The target is a TIGR04255 family protein.

Target sequence: MTYPTRTIALLCELLHPPVPPDPRPIQRLHNEMFEGGQPAYAGFQIGPMGPVLSNPVATPGGVSQVAFLADRLQFREERGSLTHETFAAQVREIAERSTALRSIPVYAGQQIVLRSLVNPKTATDTRTFLRERVFGFGEEMDRLGRSAQLVGLRLGFGPDPNESNAFGLRIESYNQDARSLYIEVQGSFGPIPTQDLATVESNVLRTYDFLVEKVLPFLGHFDRREPSGNDPHAGNDPKDAG

Starting binder: GDEREIYPYAQAVPFDDDTVVYIFVFYRIDPDGRVVILDSAMIFADPSVREVSRSVKLGDRTYRATDRRR

In silico complex, binder last:
């Protein structure tokens, strides 16, 4: 792996035909999870748009919840401690345990959003890294007459013969820390029969694999250029300490 | 015989700040409860598009799914 990533959000929606907003099946599910001894969610509440299972999150502004809306399940993990693997398994568990209780006939699709921070190794300002290394604009951006405080790119990948899903990619300088890139990967996946709910876990893992196996190596390609200077090499390549 | 109805369904969701994805599914439920996906599609649209439809011929009948954003 080229970079250690810091996950800051894991989001997933499972889309389905509308069902009545009845909180009773979800309250029953929550009780059953507690009887099992290690519930994935500690709390139950009835929100304005339907029942919600939630966890407290120590980080201010953090969220850990699943909401059961009329036409979707909405999972949110923001500024918490869940790994993508645990999140994927949790999405599957809730889907498997709630689908029949809510009389959901099919999942029409699955939307996944992963937000991560990554620090390039050869740059201390990601606006400069993006402008000069990734875009290769050099002086061209100076023609705009003002310094950009936000620099980024957005790519969309529709379905193709090899992959039926779509990905969206956003890479931006991060206003809260100039050393970091903000990376957002979106995955859109087609219908899932209710007997095949292992697929909801697999789709989360596939979206994360796009980040790790494609996006991070892509960024790493640009993170090797030596700065201009009088003595560009003082020894061995810095990518290998041994 | 096979008396099962084919269900068309469409749903629109945001894909990013300025793209909406319309997801279409045409499905059947077999007597044993298994769900069969007969057709599906994703259509990416500008947010100004407020209605997208898909029609598909399955056997000798045409089925249509429509979603209209509010």
């Amino acid at each position: 792996m080229t970079y250690p990533t810091r996950t800051i959000a894991l989001l997933c929606e499972l889309l389905h035909p509308p069902v009545p907003p009845d909180p009773r099946p979800i309250q029953r599910l929550h009780n059953e999870m507690f009887e099992g001894g290690q519930p994935a969610y500690a709390g139950f509440q009835i929100g304005p748009m339907g029942p919600v299972l939630s966890n407290p999150v120590a980080t201010p502004g953090g969220v850990s919840q699943v909401a059961f809306l009329a036409d979707r399940l909405q999972f949110r993990e923001e500024r918490g401690s869940l790994t993508h693997e645990t999140f994927a398994a949790q999405v599957r568990e809730i889907a498997e345990r709630s689908t029949a209780l809510r009389s959901i006939p099919v999942y029409a699709g699955q939307q996944i959003v992963l937000r991560s921070l990554v620090n390039p190794k050869t740059a201390t300002d990601t606006r400069t890294f993006l402008r000069e290394r990734v875009f290769g604009f050099g002086e061209e951006m100076d023609r705009l007459g003002r310094s950009a405080q936000l620099v980024g790119l957005r790519l969309g990948f529709g379905p193709d013969p090899n992959e039926s899903n779509a990905f969206g990619l956003r890479i931006e300088s991060y206003n809260q820390d100039a050393r970091s890139l903000y990376i957002e990967v979106q995955g859109s996946f087609g219908p899932i029969p209710t007997q095949d709910l292992a697929t909801v876990e697999s789709n989360v893992l596939r979206t994360y694999d796009f980040l790790v196996e494609k996006v991070l190596p892509f960024l790493g390609h640009f993170d090797r250029r030596e700065p201009s200077g009088n003595d560009p090499h003082a020894g061995n390549d810095p990518k290998d300490a041994g | 015989g096979d008396e099962r109805e084919i269900y068309p369904y469409a749903q629109a969701v945001p894909f990013d700040d300025d793209t909406v994805v319309y997801i279409f599914v045409f499905y059947r439920i077999d007597p044993d409860g298994r769900v069969v996906i007969l057709d599906s599609a994703m259509i990416f649209a500008d947010p100004s598009v407020r209605e997208v439809s898909r029609s598909v011929k399955l056997g000798d009948r045409t089925y249509r799914a429509t979603d209209r954003r509010r």

Every structure and binding effect described here was predicted by computation, not measured.

## Mutant 1

The starting binder, the first template, received phenylalanine in place of Tyr9, aspartate in place of Ala12, isoleucine in place of Val25 and tyrosine in place of Val35. Tyr9 had hydrogen-bonded to the target's His16 backbone, Ala12 had grazed its Arg72, and the valines had covered its Ala108, Pro191, Val106 and Pro193. Predicted binding was far weaker, with no reliable pose. Losing Tyr9's hydroxyl may have contributed.

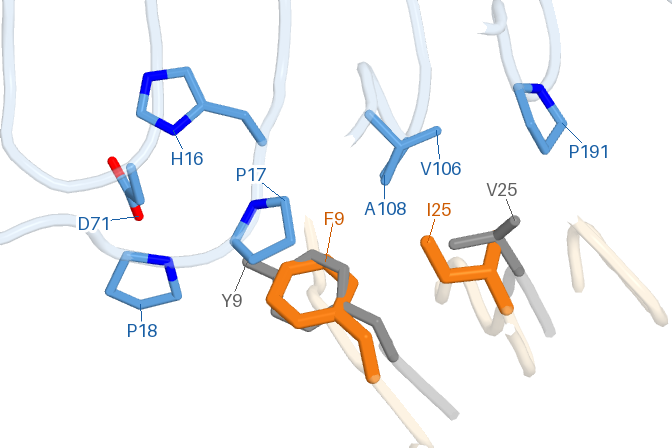
Phenylalanine in place of Tyr9 and isoleucine in place of Val25, with old side chains gray, new ones orange, and target residues including His16 and Ala108 blue. These views use one predicted model apiece and draw its polar contacts as dashes; the text follows the consensus of the predictions, so the two can differ.

## Mutant 2

This mutant had glutamate in place of Asp16, tryptophan in place of Phe24, and leucine in place of both Arg34 and Ile37. Asp16 and Phe24 had made only glancing contact; Arg34 had rested on target Gln195, and Ile37 on target Pro191 and Pro193. It was predicted to bind far more weakly. No dependable complex emerged to explain why.

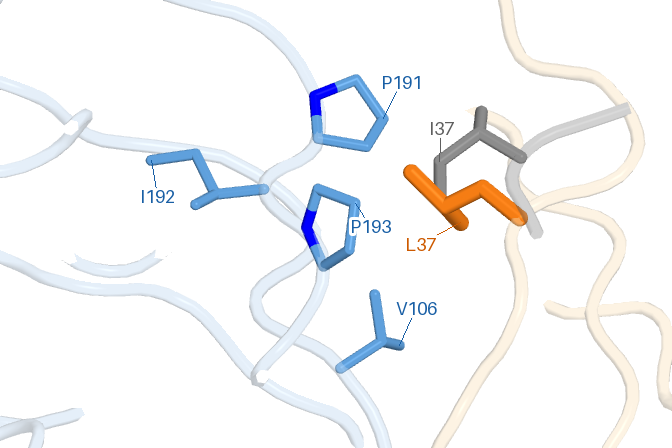
Leucine in place of Ile37, beside target Pro191 and Pro193.

## Mutant 3

Alanine in place of Ile23 and phenylalanine in place of Val25 altered two neighbors that shared target Ala108. The pair was expected to reduce affinity greatly, and placement became uncertain. Shrinking one side chain while enlarging the other may have spoiled a close fit.

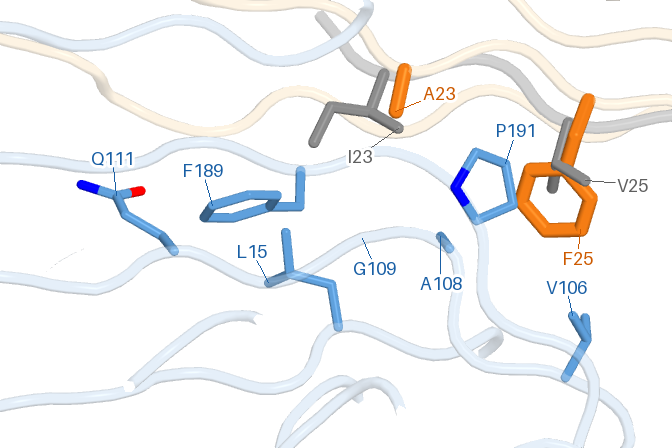
Alanine in place of Ile23 and phenylalanine in place of Val25, near target Ala108, Gly109 and Pro191.

## Mutant 4

Glutamine in place of Met42 came with valine in place of Ala45. Met42 had lain against target Asn165 and Ser188, while Ala45 had no lasting contact. The mutant was expected to be a stronger binder and became the template. Gln42 hydrogen-bonded to both the backbone and side chain of Ser188. Val45 stayed clear of the target, making the amide the likelier cause, though it was not tested alone.

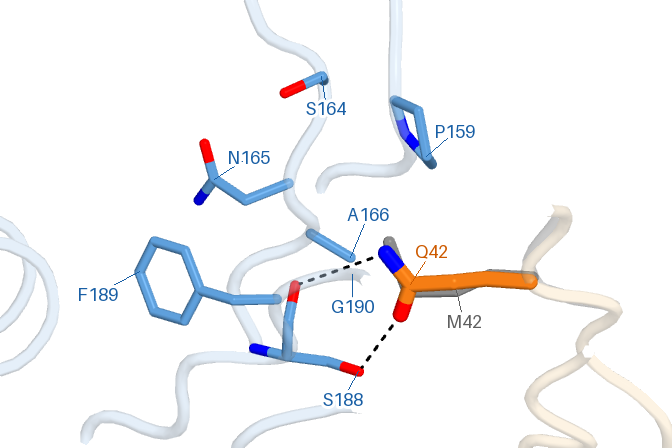
Glutamine in place of Met42, near target Asn165 and Ser188.

## Mutant 5

The replacements were threonine in place of Val13, tryptophan in place of Phe15, glutamate in place of Asp17 and leucine in place of Ile23. The old residues had touched, respectively, target Leu15 and Gln111, the strands around Phe167 and Gln186, Arg170, and Ala108. Predicted binding was stronger, and all four entered the template. Thr13 hydrogen-bonded to target Arg72, Trp15 covered Phe167 and Gln186 through Ser188, Glu17 kept the Arg170 salt bridge, and Leu23 reached Leu15. Binder Gln42 also gained target Phe189. The benefit could not be traced to one replacement.

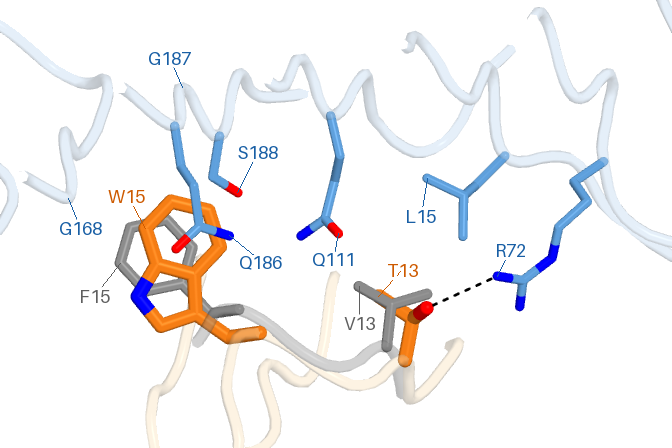
Threonine in place of Val13 and tryptophan in place of Phe15, with target Leu15, Arg72 and Gln186.

## Mutant 6

Alanine in place of Glu17 and leucine in place of Gln42 changed the partners of target Arg170 and of Ser164, Ser188 and Phe189, respectively. The mutant was predicted to bind more weakly. Ala17 lost the salt bridge, and Leu42 only leaned on Ser188, suggesting that nonpolar groups could not make up for the missing polar bonds.

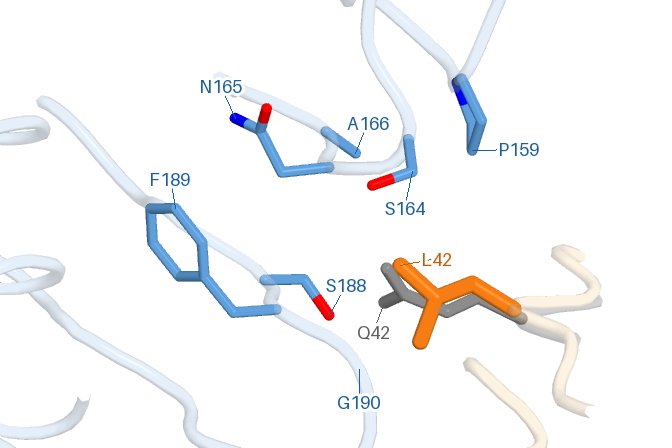
Leucine in place of Gln42, near target Ser164, Ser188 and Phe189.

## Mutant 7

Here threonine stood in place of Val21, which had brushed target Gln111 and Ser188, and glutamine in place of Val35, which had nestled against target Val106 and Pro193. Predicted binding was weaker. Thr21 remained marginal. Gln35 hydrogen-bonded to the target backbone at Pro105 and Thr194 but left Val106, and binder Tyr27 lost target Pro105. The new bonds apparently did not repay the lost packing.

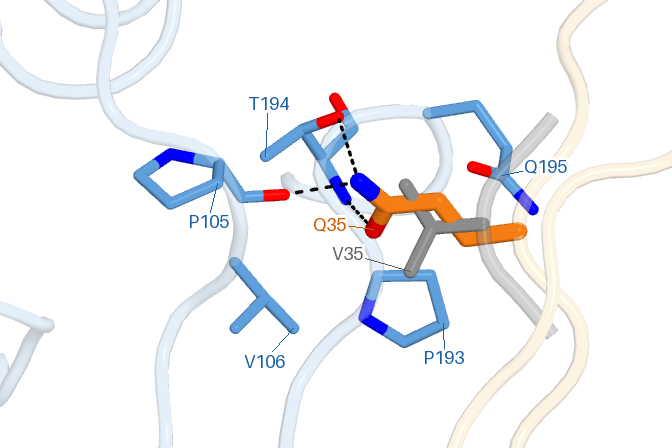
Glutamine in place of Val35, among target Pro105, Val106, Pro193 and Thr194.

## Mutant 8

This mutant carried aspartate in place of both Gln11 and Trp15, lysine in place of Glu17 and leucine in place of Val35. The originals had engaged target Asp71, Phe167, Arg170 and Val106, in that order. It was expected to be a much weaker binder and had no credible pose. Repulsion was plausible, since Asp11 and Lys17 would each face a like charge.

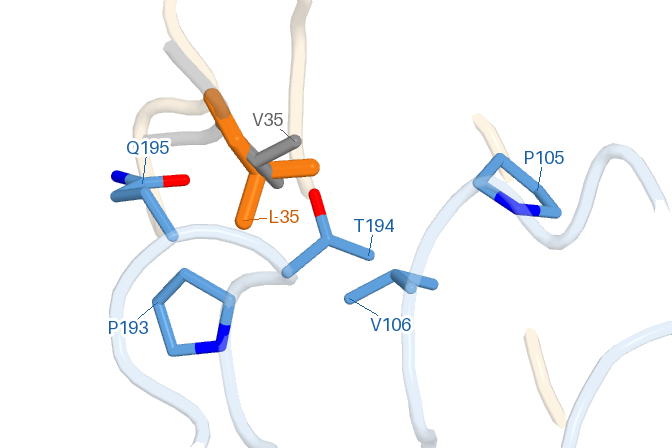
Leucine in place of Val35, laid onto the template's pose near target Val106 and Pro193.

## Mutant 9

Tryptophan in place of Thr13 and glutamine in place of Leu23 changed two contacts with target Leu15. Tyrosine in place of Val35 and histidine in place of Gln42 changed those with target Val106 and Ser188. Predicted binding was far weaker, with the binder's position unresolved. Large rings at 13 and 35 may have crowded the interface.

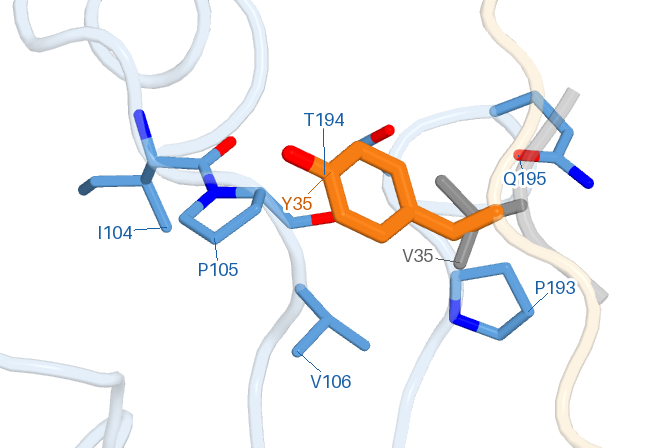
Tyrosine in place of Val35, laid onto the template's pose near target Pro105, Val106 and Pro193.

## Mutant 10

Asparagine went in place of Gln11, which had hydrogen-bonded to target His16 and Asp71, and alanine in place of Asp16, by now salt-bridged to target Arg154. These replacements were expected to reduce affinity. The shorter Asn11 bonded to Asp71 and Arg72 but lost both bonds to the target backbone. Ala16 gave up the salt bridge and took over Trp15's backbone bond to target Gln186. Either side chain's losses could have mattered.

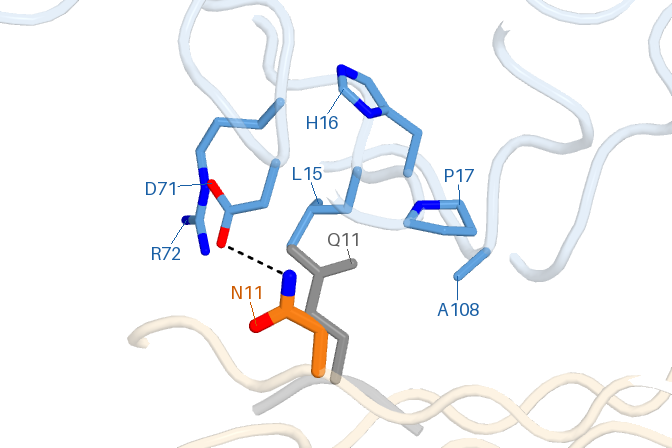
Asparagine in place of Gln11, near target His16, Asp71 and Arg72.

## Mutant 11

Leucine in place of Trp15 accompanied threonine in place of Val35. The old residues had covered target Phe167 and Gln186 through Ser188, and Val106 and Pro193, respectively. Predicted binding was essentially unchanged, and the template was kept. Leu15 of the binder touched target Gln111 and Gln186, retaining the backbone bond. Thr35, shaped like valine, preserved its packing and added hydrogen bonds to target Pro105 and Thr194. Both may have been tolerated, or a gain may have offset a loss.

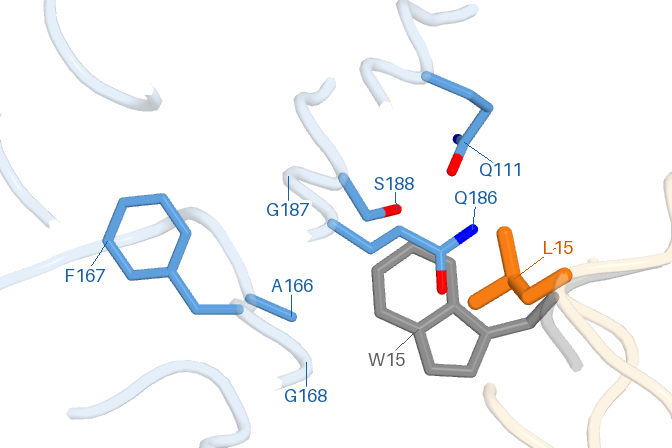
Leucine in place of Trp15, near target Gln111, Phe167 and Gln186.

## Mutant 12

The replacements were tryptophan in place of Val25, leucine in place of Tyr27, phenylalanine in place of Ser40 and glutamine in place of Phe44. Val25 and Ser40 had flanked target Pro191, Tyr27 had met Pro105 and Val106, and Phe44 had met Ala166. The mutant was predicted to bind much more weakly, without a trustworthy pose. Two new rings beside Pro191 perhaps could not fit.

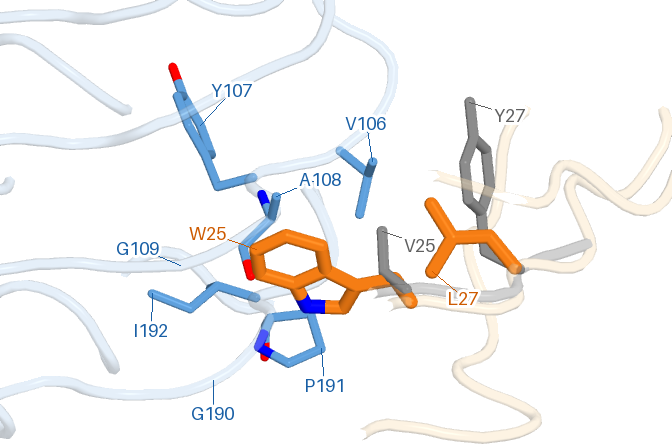
Tryptophan in place of Val25 and leucine in place of Tyr27, laid onto the template's pose near target Val106, Ala108 and Pro191.

## Mutant 13

Phenylalanine in place of Trp15 and aspartate in place of Glu17 restored the starting residues facing target Phe167 and Arg170. They came with proline in place of Leu23, which had touched target Leu15 and Ala108, and lysine in place of Arg34, beside target Gln195. The result was expected to be a weaker binder. Asp17 and Lys34 kept their contacts, but Phe15 lost the backbone bond to target Gln186 and Pro23 scarcely reached its partners. Proline, lacking a backbone NH, may have disturbed the strand.

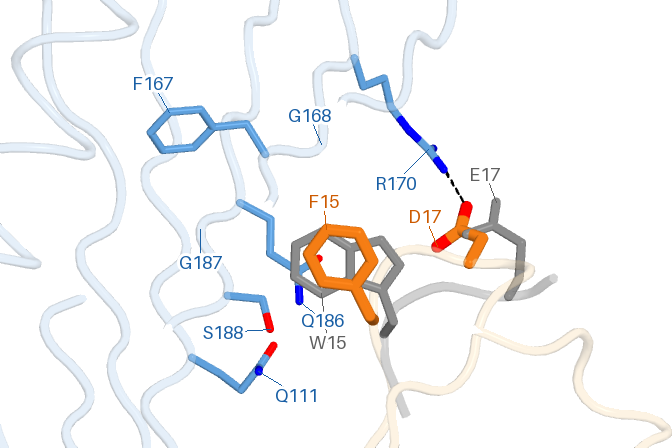
Phenylalanine in place of Trp15 and aspartate in place of Glu17, with target Phe167, Arg170 and Gln186.

## Mutant 14

This mutant had tyrosine in place of both Glu17 and Gln42, glutamate in place of Asp18 and leucine in place of Ile37. Those residues had engaged target Arg170, Ser188, Arg154 and Pro191, respectively. Predicted binding was much weaker, and no convincing complex formed. Losing the acid at 17 and the amide at 42 was a plausible cause, as in mutant 6.

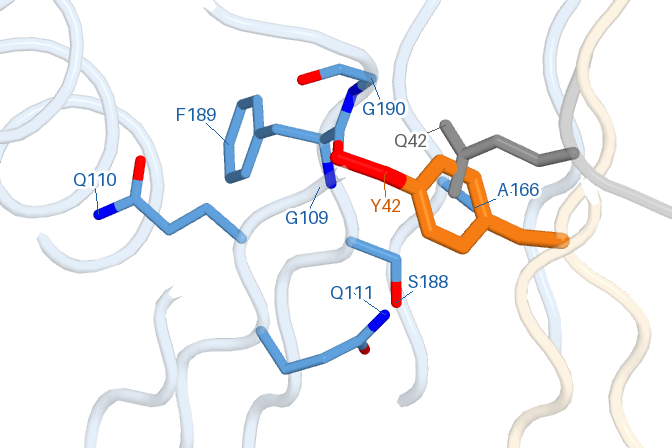
Tyrosine in place of Gln42, near target Ser188 and Phe189.

## Mutant 15

Tyrosine in place of Gln11 and valine in place of Glu17 altered the partners of target His16, Asp71 and Arg170. Glutamine in place of Val21 and alanine in place of Ser40 changed residues near target Gln111 and Pro191. The set was expected to reduce affinity sharply. Tyr11 bonded to target Asp71 and Arg72, Gln21 bonded to Gln111 and Ser188, and Ala40 still met Pro191. However, the Arg170 salt bridge, position 11's bonds to the target backbone, and Thr13's contacts disappeared, probably outweighing those gains.

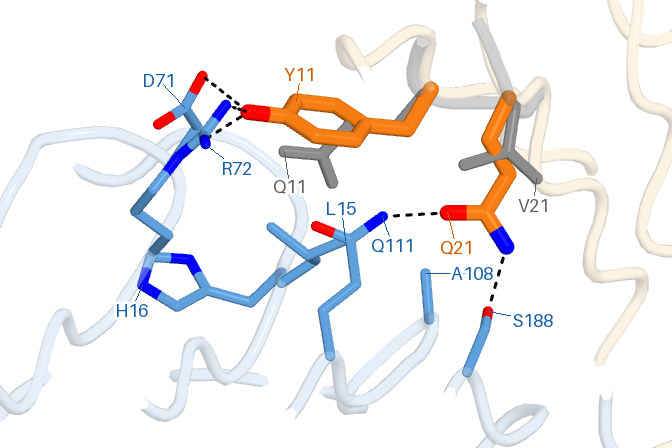
Tyrosine in place of Gln11 and glutamine in place of Val21, with target Asp71, Arg72, Gln111 and Ser188.

## Mutant 16

Lysine went in place of both Tyr9 and Arg34, valine in place of Ile37 and alanine in place of Ser40. Tyr9 had spanned target His16 through Pro18 and Ala108; the others had touched Gln195, Pro191 or Pro193. The mutant was predicted to bind more weakly. Val37 and Ala40 kept their contacts, but Lys34 only grazed Gln195, and Lys9 retained just Pro17. Losing the tyrosine's broad face and hydrogen bond seemed the likeliest cause.

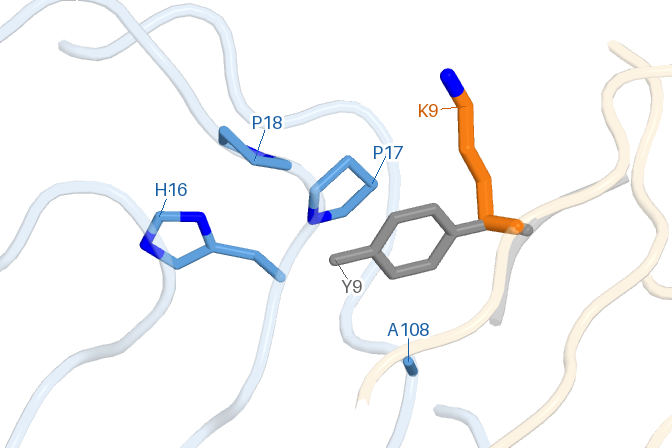
Lysine in place of Tyr9, beside target His16, Pro17, Pro18 and Ala108.

## What the predictions favor

The best design was mutant 5, which included mutant 4's replacements. It had a confidently modelled interface and was predicted to bind far more tightly than the starting binder.

Final binder: GDEREIYPYAQATPWDEDTVVYLFVFYRIDPDGRVVILDSAQIFVDPSVREVSRSVKLGDRTYRATDRRR

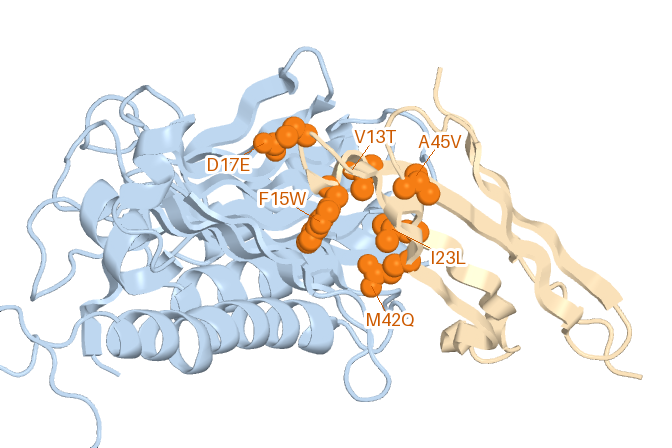
The final complex, with the target pale blue, the binder pale orange and side chains that differ from the start as orange spheres.

Replacements always came in groups, so individual preferences remained inferences. Along the binder's first strand, the predictions favored tyrosine at 9 and glutamine at 11, both bonding to target His16's backbone, and threonine at 13, reaching target Arg72. Position 15 suited a large hydrophobic residue bonded through its backbone to target Gln186, with leucine a possible alternative to tryptophan. Acids at 16 to 18 matched target Arg154 and Arg170, and glutamine at 42 matched target Ser188.

Over the target's nonpolar Leu15, Val106, Ala108, Pro191 and Pro193, the predictions favored aliphatic residues at binder positions 23, 25, 35 and 37, with threonine also plausible at 35. They argued against aromatic rings at 25 or 35, proline at 23, losing the negative charge at 17, and trading established packing or backbone bonds for new polar contacts.